Mutations in a minibinder against an AsnC/Lrp ligand binding domain

The target is the transcription regulator AsnC/Lrp ligand binding domain-containing protein from unclassified Theionarchaea.

Target sequence: MHYELIAQCDPTERQHVIQEIEMSGGIIRDILEDQDKLLLFIEYNEYTQKKVHLLETLNNLVAQLGDAFTFPVPTA

Starting binder sequence: MSLERRLERIRRAFEEVVREFGAKIEVEEDEPDLEDLEGLPPNRNYMFMRRVDENTVNMVVYFNGVPRLFPVKMRESADDYRRFFRRILRRLRQ

This is the structural model for those sequences.
């Protein structure tokens, strides 16, 4: 299934988050400002994205950054 | 405030913004199974929510054939939810 995930991050973490997502093969389609957060529109394709790489990266970012980074879990 | 009242506040805020934008997005009560999504009319837009934890709801918005998933964190007022949803919907309508 083809999704667009919308993650939120603090502006101070912008470069780190972008780098990690893109290194894992994720594609960021857009970045919008919402108050004191950035909204990252991330392309997710269940058939082309290996389950391990992008989701693992997103989960690691959440664990590393806490409240500074949030993304939706596709199944949970 | 109870979780159920928060869900209603979020739903109502989303419905108000949908109405402001003149968008045709059907607000569903239950999240369908993925297999059931393939049976939905492809030319219709949907929204449903799933609770993740005490402070976060995941929202799924099907718009123009593409599902968008995003967390909705707890906010203090209905205005805060509406401001967030306006940003999302404005982007989706581009």
């Amino acid at each position: 299934m083809h999704y667009e995930l919308i993650a939120q991050c603090d502006p101070t973490e912008r470069q780190h988050v972008i780098q990690e997502i893109e290194m894992s093969g994720g594609i960021i389609r857009d970045i919008l400002e919402d108050q004191d957060k950035l909204l990252l529109f991330i392309e997710y394709n269940e058939y082309t994205q290996k389950k391990v790489h992008l989701l693992e990266t997103l989960n690691n970012l959440v664990a590393q950054l806490g409240d500074a980074f949030t993304f939706p879990v596709p199944t949970a | 405030m109870s979780l159920e009242r928060r869900l209603e506040r979020i739903r109502r805020a989303f419905e108000e913004v949908v109405r402001e934008f003149g968008a045709k997005i059907e607000v569903e009560e239950d999240e369908p199974d993925l297999e059931d999504l393939e049976g939905l009319p492809p030319n219709r837009n949907y929204m449903f929510m799933r609770r993740v934890d005490e402070n976060t709801v995941n929202m799924v918005v099907y718009f123009n054939g593409v599902p968008r998933l995003f967390p909705v964190k707890m906010r203090e007022s209905a205005d805060d939810y509406r401001r967030f949803f306006r940003r999302i919907l404005r982007r989706l309508r581009q």

All structures and binding effects described here are computed, and none is measured.

Step 1. In terms of binding the target, Phe70His presumably makes the binder far inferior to the starting design. Phe70, in the binder's third strand, packs against target Ile6, whereas the histidine variant has no reliably modelled binding arrangement. A smaller, more polar ring probably makes a poor partner for this aliphatic side chain. Phe70 stays.

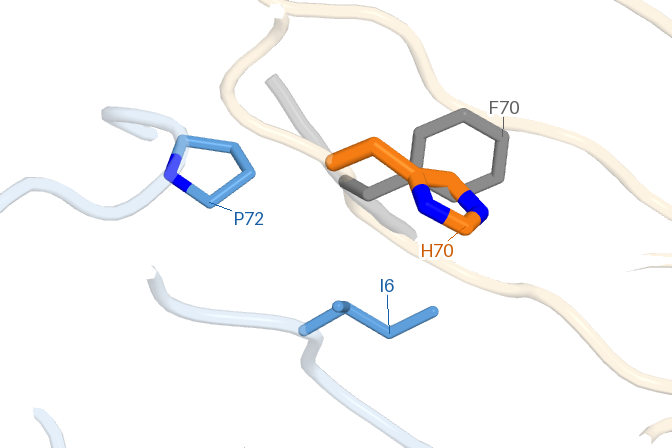
Phe70His near target Ile6 and Pro72, with the old side chain in gray, the new one in orange and target residues in blue. Dashes in these pictures mark polar contacts in a single prediction; the discussion ignores those that don't recur across predictions.

Step 2. Together, Pro67Asn and Leu69Val are predicted to weaken the interaction with the target. Both sit in the binder's third strand, whose backbone hydrogen-bonds to target Glu4 and Ile6. Pro67 rests against target Met1 and Tyr3, and Leu69 against Tyr3, Leu5, Pro72 and Pro74. The variant cannot be placed on the target with confidence. Asparagine is more polar than proline and valine is shorter than leucine, so either could spoil this packing. Neither is kept.

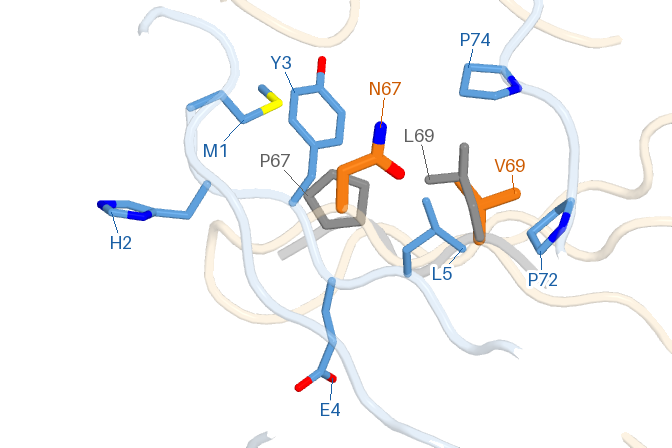
Pro67Asn and Leu69Val near target Met1, Tyr3, Leu5, Pro72 and Pro74.

Step 3. For Arg50Phe, the likely result is no change in binding. Arg50, in the binder's first strand, lies against target Thr75. Phenylalanine makes no lasting contact, and binder Pro67 also loses touch with target Met1. Both contacts appear dispensable, and the starting design remains the best so far.

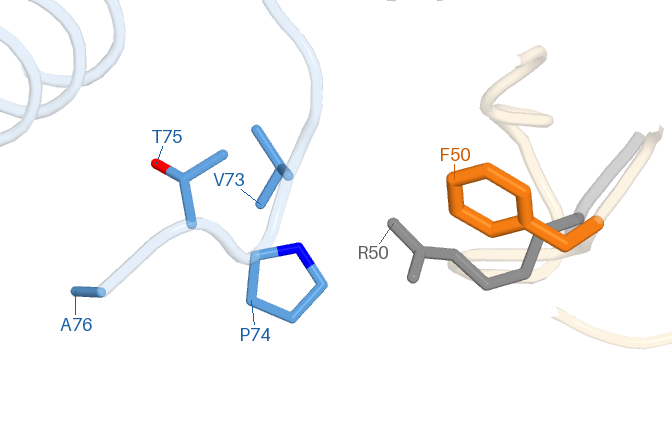
Arg50Phe beside target Val73, Pro74, Thr75 and Ala76.

Step 4. The Leu37Met variant probably binds the target about as well as the best design so far. In the binder's second helix, either side chain packs against target Met1, as expected of a swap between similarly sized hydrophobic residues. Binder Leu34 gains a contact with target Pro74, without evident benefit. Leu37 is retained.

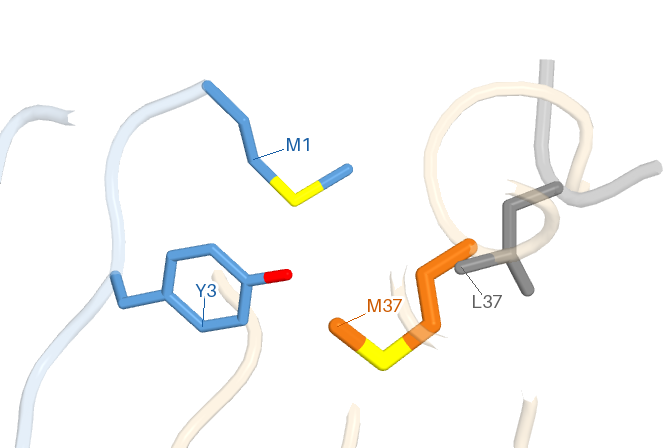
Leu37Met beside target Met1 and Tyr3.

Step 5. Arg83His presumably leaves the binder on par with the best design so far. Arg83, in the binder's third helix, only grazes target Gln35, while histidine forms a hydrogen bond to target Asp34. Such a bond may do little more than replace one with water. The mutation is not adopted.

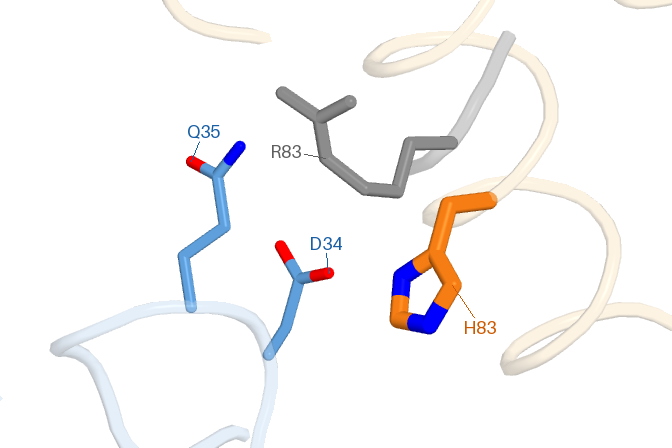
Arg83His beside target Asp34 and Gln35.

Step 6. Arg68Lys is predicted to weaken the interaction with the target greatly. Arg68, in the binder's third strand, packs against target Glu4 and Ile6 and forms a salt bridge with Glu4. With lysine, no dependable model of the complex emerges. Since the positive charge is preserved, the loss may reflect the shape and hydrogen-bonding geometry of arginine's flat guanidinium group. Lysine is rejected.

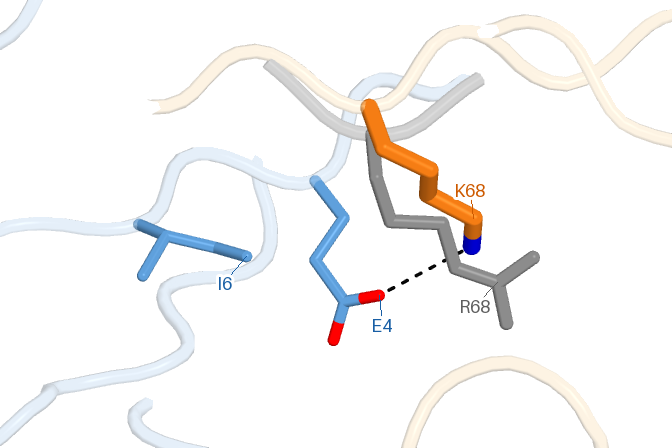
Arg68Lys beside target Glu4 and Ile6.

Step 7. Val52Ile likely brings no change in binding. Valine at this position in the binder's first strand has no persistent contact with the target, and the slightly longer isoleucine only brushes target Thr75. The added methylene probably buries too little surface to matter, and Val52 stays.

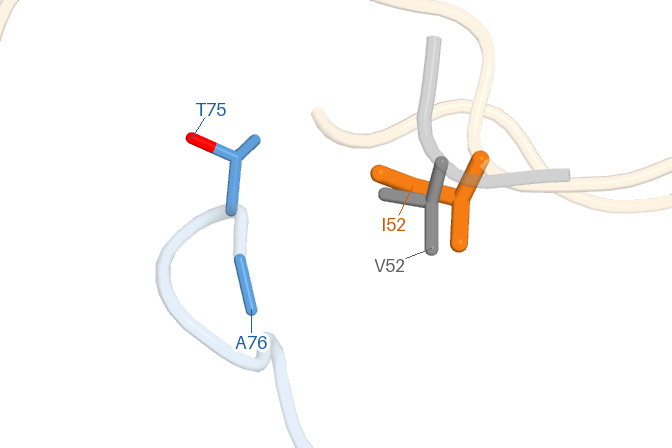
Val52Ile near target Thr75 and Ala76.

Step 8. The Ile88Gln variant probably binds the target far worse. Ile88 extends from the binder's third helix to target Ile6, the residue also contacted by binder Phe70. With glutamine, the binder's position on the target becomes uncertain. As in step 1, a polar group seems poorly tolerated on this hydrophobic patch. Ile88 is retained.

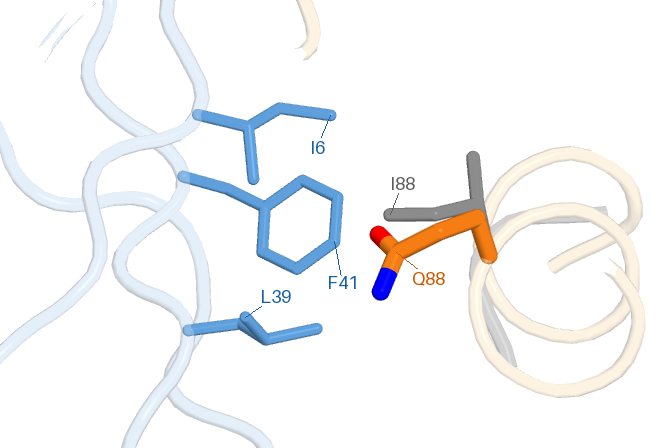
Ile88Gln near target Ile6, Leu39 and Phe41, with the two designs superimposed.

Step 9. In terms of binding, Arg68His presumably makes the binder superior to the best design so far. Histidine gives up arginine's salt bridge with target Glu4 and its contact with Ile6, but still packs against Glu4 and hydrogen-bonds to it. Read alongside the lysine result, this suggests that a flat hydrogen-bonding group matters more here than positive charge. The compact ring may also cost less to hold in place than a long, flexible chain. His68 is carried forward.

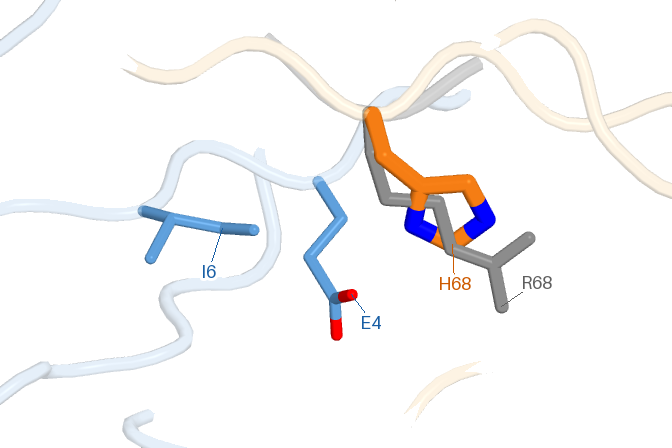
Arg68His beside target Glu4 and Ile6.

Step 10. Glu38Arg is predicted to leave the interaction with the target essentially unaltered. Glu38, in the binder's second helix, touches target Met1 and lies near the like-charged target Glu46. Arginine keeps the Met1 contact and turns the apparent repulsion into a salt bridge. Water may screen these charges enough that the reversal counts for little. Glu38 stays.

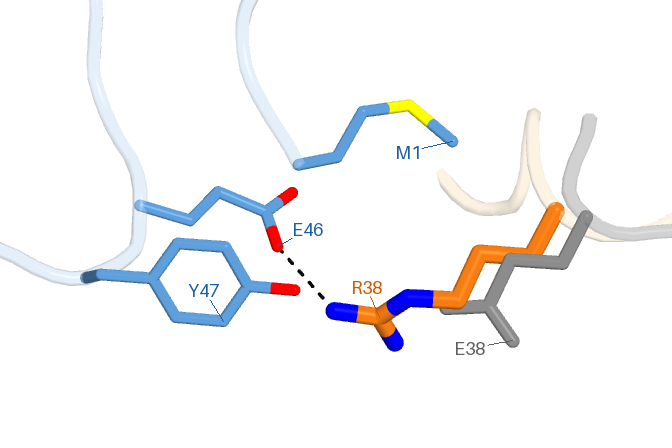
Glu38Arg near target Met1, Glu46 and Tyr47.

Step 11. For Phe84Leu, the likely result is better binding. Both side chains reach from the binder's third helix to target Leu39, but the surrounding contacts shift. Binder Arg50 and Asn58 gain hydrogen bonds to the backbone of target Pro74 and Val73, respectively. Binder Pro71 moves its contact from target Thr70 to Phe71, and binder Lys73 lets go of Thr70. The smaller leucine may let the binder settle more comfortably while keeping the site hydrophobic. Leu84 joins His68 in the best design so far.

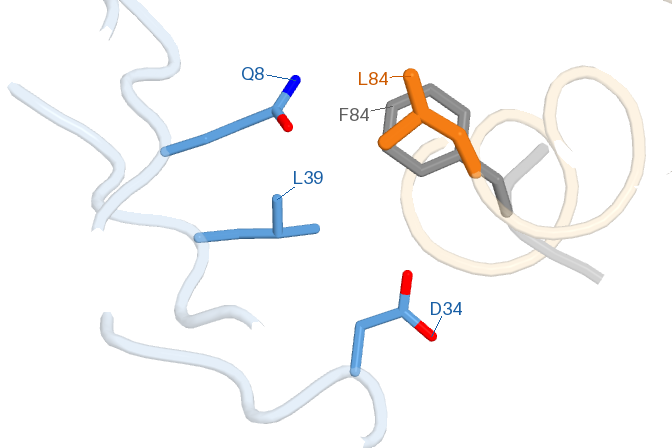
Phe84Leu near target Gln8, Asp34 and Leu39.

Step 12. The Leu69Gln variant probably binds the target worse. Glutamine preserves the third strand's backbone hydrogen bonds to target Glu4 and Ile6 and, like leucine, touches Tyr3, Leu5 and Pro72. Elsewhere, binder Arg50 loses target Pro74 and Ala76, while binder Pro71 regains target Thr70. The likely cost is burying a polar amide among largely nonpolar side chains, which would explain why the same neighbors give a poorer result. Leu69 stays.

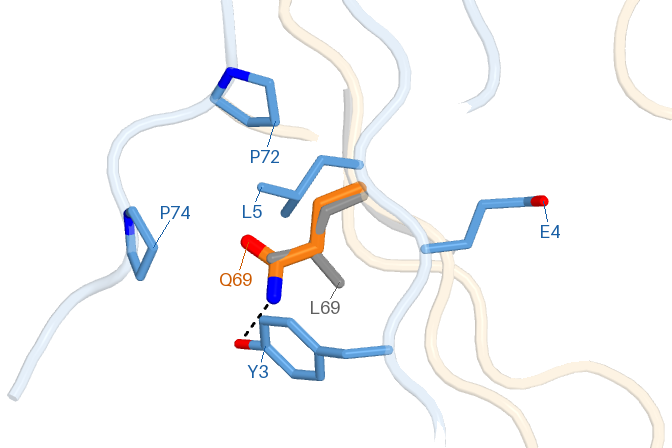
Leu69Gln among target Tyr3, Glu4, Leu5, Pro72 and Pro74.

Step 13. Pro67Glu combined with Leu84Glu presumably makes the binder inferior to the best design so far. Glu67 keeps proline's contacts with target Tyr3 and Glu4 and, having a backbone NH, adds a hydrogen bond to the backbone of target His2. Glu84 trades packing on target Leu39 for a hydrogen bond to Gln8 and a salt bridge with Lys37. Binder Leu69 loses target Tyr3, and binder Arg50 shifts to target Thr75. The new polar bonds may not repay the lost hydrophobic packing, although the two mutations cannot be judged separately. Both are dropped.

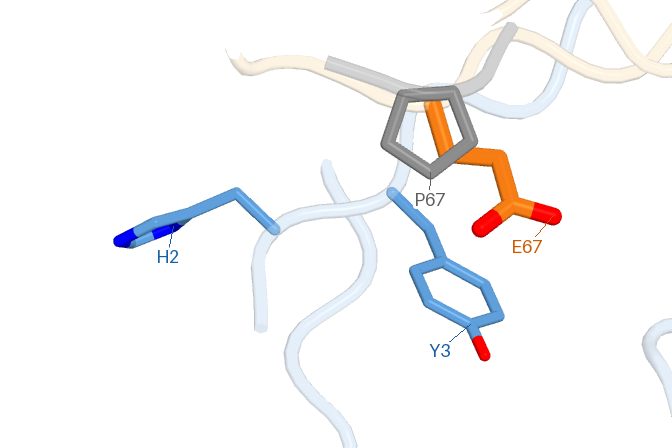
Pro67Glu beside target His2 and Tyr3.

Step 14. Arg87Ala is predicted to leave the strength of the interaction about the same. Arg87, in the binder's third helix, lies across target Leu32 and Leu39 and hydrogen-bonds to the backbone of Glu33. Alanine makes only glancing contact with Leu32, Asp34 and Leu39, and binder Arg50 loses its bond to target Pro74. Despite its contacts, the long side chain seems to contribute little overall. The mutation is not adopted.

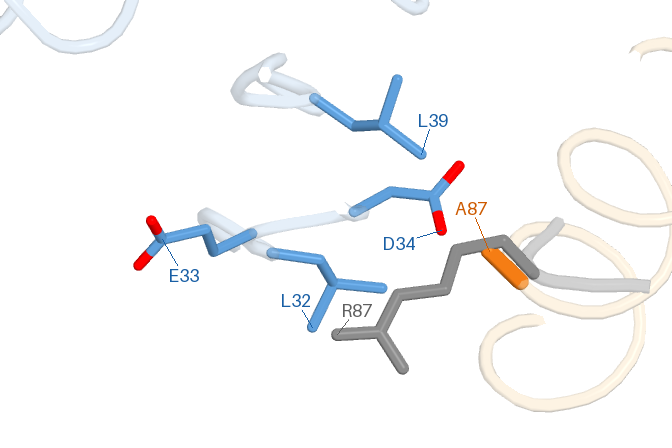
Arg87Ala near target Leu32, Glu33, Asp34 and Leu39.

Step 15. Glu38Arg, now made in the design carrying His68 and Leu84, likely brings no change in binding. Here neither side chain stays in contact with the target. Binder Pro67 regains target Met1, while binder Arg50 loses target Pro74 and Ala76. As in step 10, the charge at this position appears unimportant, and Glu38 is retained.

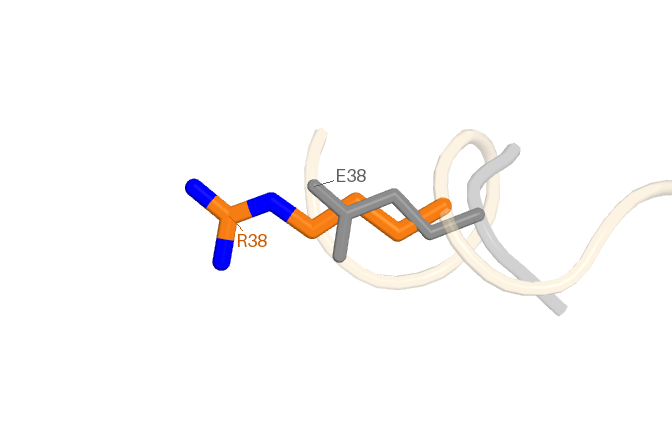
Glu38Arg, with no target residue close enough to be drawn.

Step 16. The variant with Pro32Val and Asp53Ser probably binds the target better. Position 32 lies in a binder loop and position 53 in its first strand, and neither holds a contact with the target before or after. Elsewhere, binder Leu34 comes to rest on target Tyr3 and Pro74, and binder Leu37 on Met1, while binder Arg50 loses target Pro74 and Ala76. Replacing proline might free the nearby second helix to lean toward the target, but the effect is indirect and cannot be assigned to either mutation. Both are kept.

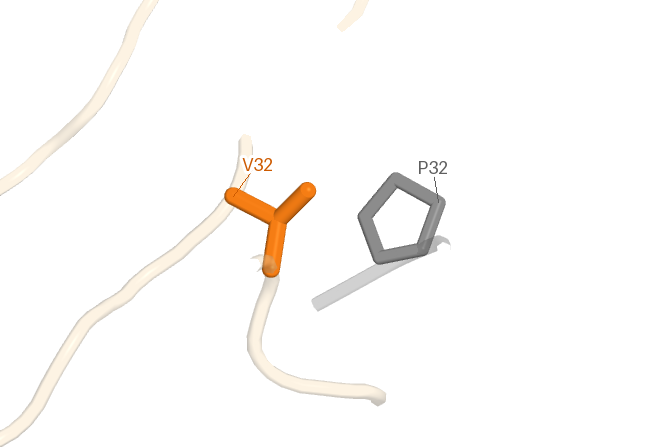
Pro32Val with the two designs superimposed and no target residue close enough to be drawn.

The best design overall carries Pro32Val, Asp53Ser, Arg68His and Phe84Leu. Its interface is modelled with confidence, and it is predicted to bind far better than the starting design.

Final binder sequence: MSLERRLERIRRAFEEVVREFGAKIEVEEDEVDLEDLEGLPPNRNYMFMRRVSENTVNMVVYFNGVPHLFPVKMRESADDYRRLFRRILRRLRQ

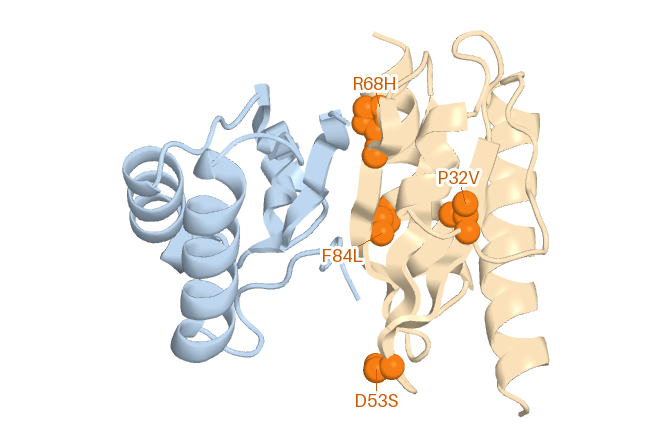
The final complex, with the target in pale blue, the binder in pale orange and side chains that differ from the start as orange spheres.

For this target, the predictions favor a binder strand, positions 67 to 71, that hydrogen-bonds along the backbone of target Glu4 and Ile6, with hydrophobic packing on both faces. On one face, binder Leu69 meets target Tyr3, Leu5, Pro72 and Pro74, flanked by binder Pro67, Leu34 and Leu37. On the other, binder Phe70 and Ile88 cover target Ile6, and position 84 meets target Leu39, where leucine is preferred to phenylalanine. Position 68 favors a flat hydrogen-bonding partner for target Glu4, with histidine ahead of arginine. Binder Arg91 forms salt bridges with target Glu4 and Asp30, and binder Asn58 bonds to the backbone of target Val73, though neither is tested by mutation.

The predictions argue against lysine at binder position 68 and polar side chains at 69, 70 and 88. Replacing Pro67 together with either Leu69 or Leu84 is also disfavored in the combinations tried. The substitutions at 37, 38, 50, 52, 83 and 87 make little predicted difference, even when they add a hydrogen bond or salt bridge, so the strand pairing and its hydrophobic surroundings take priority.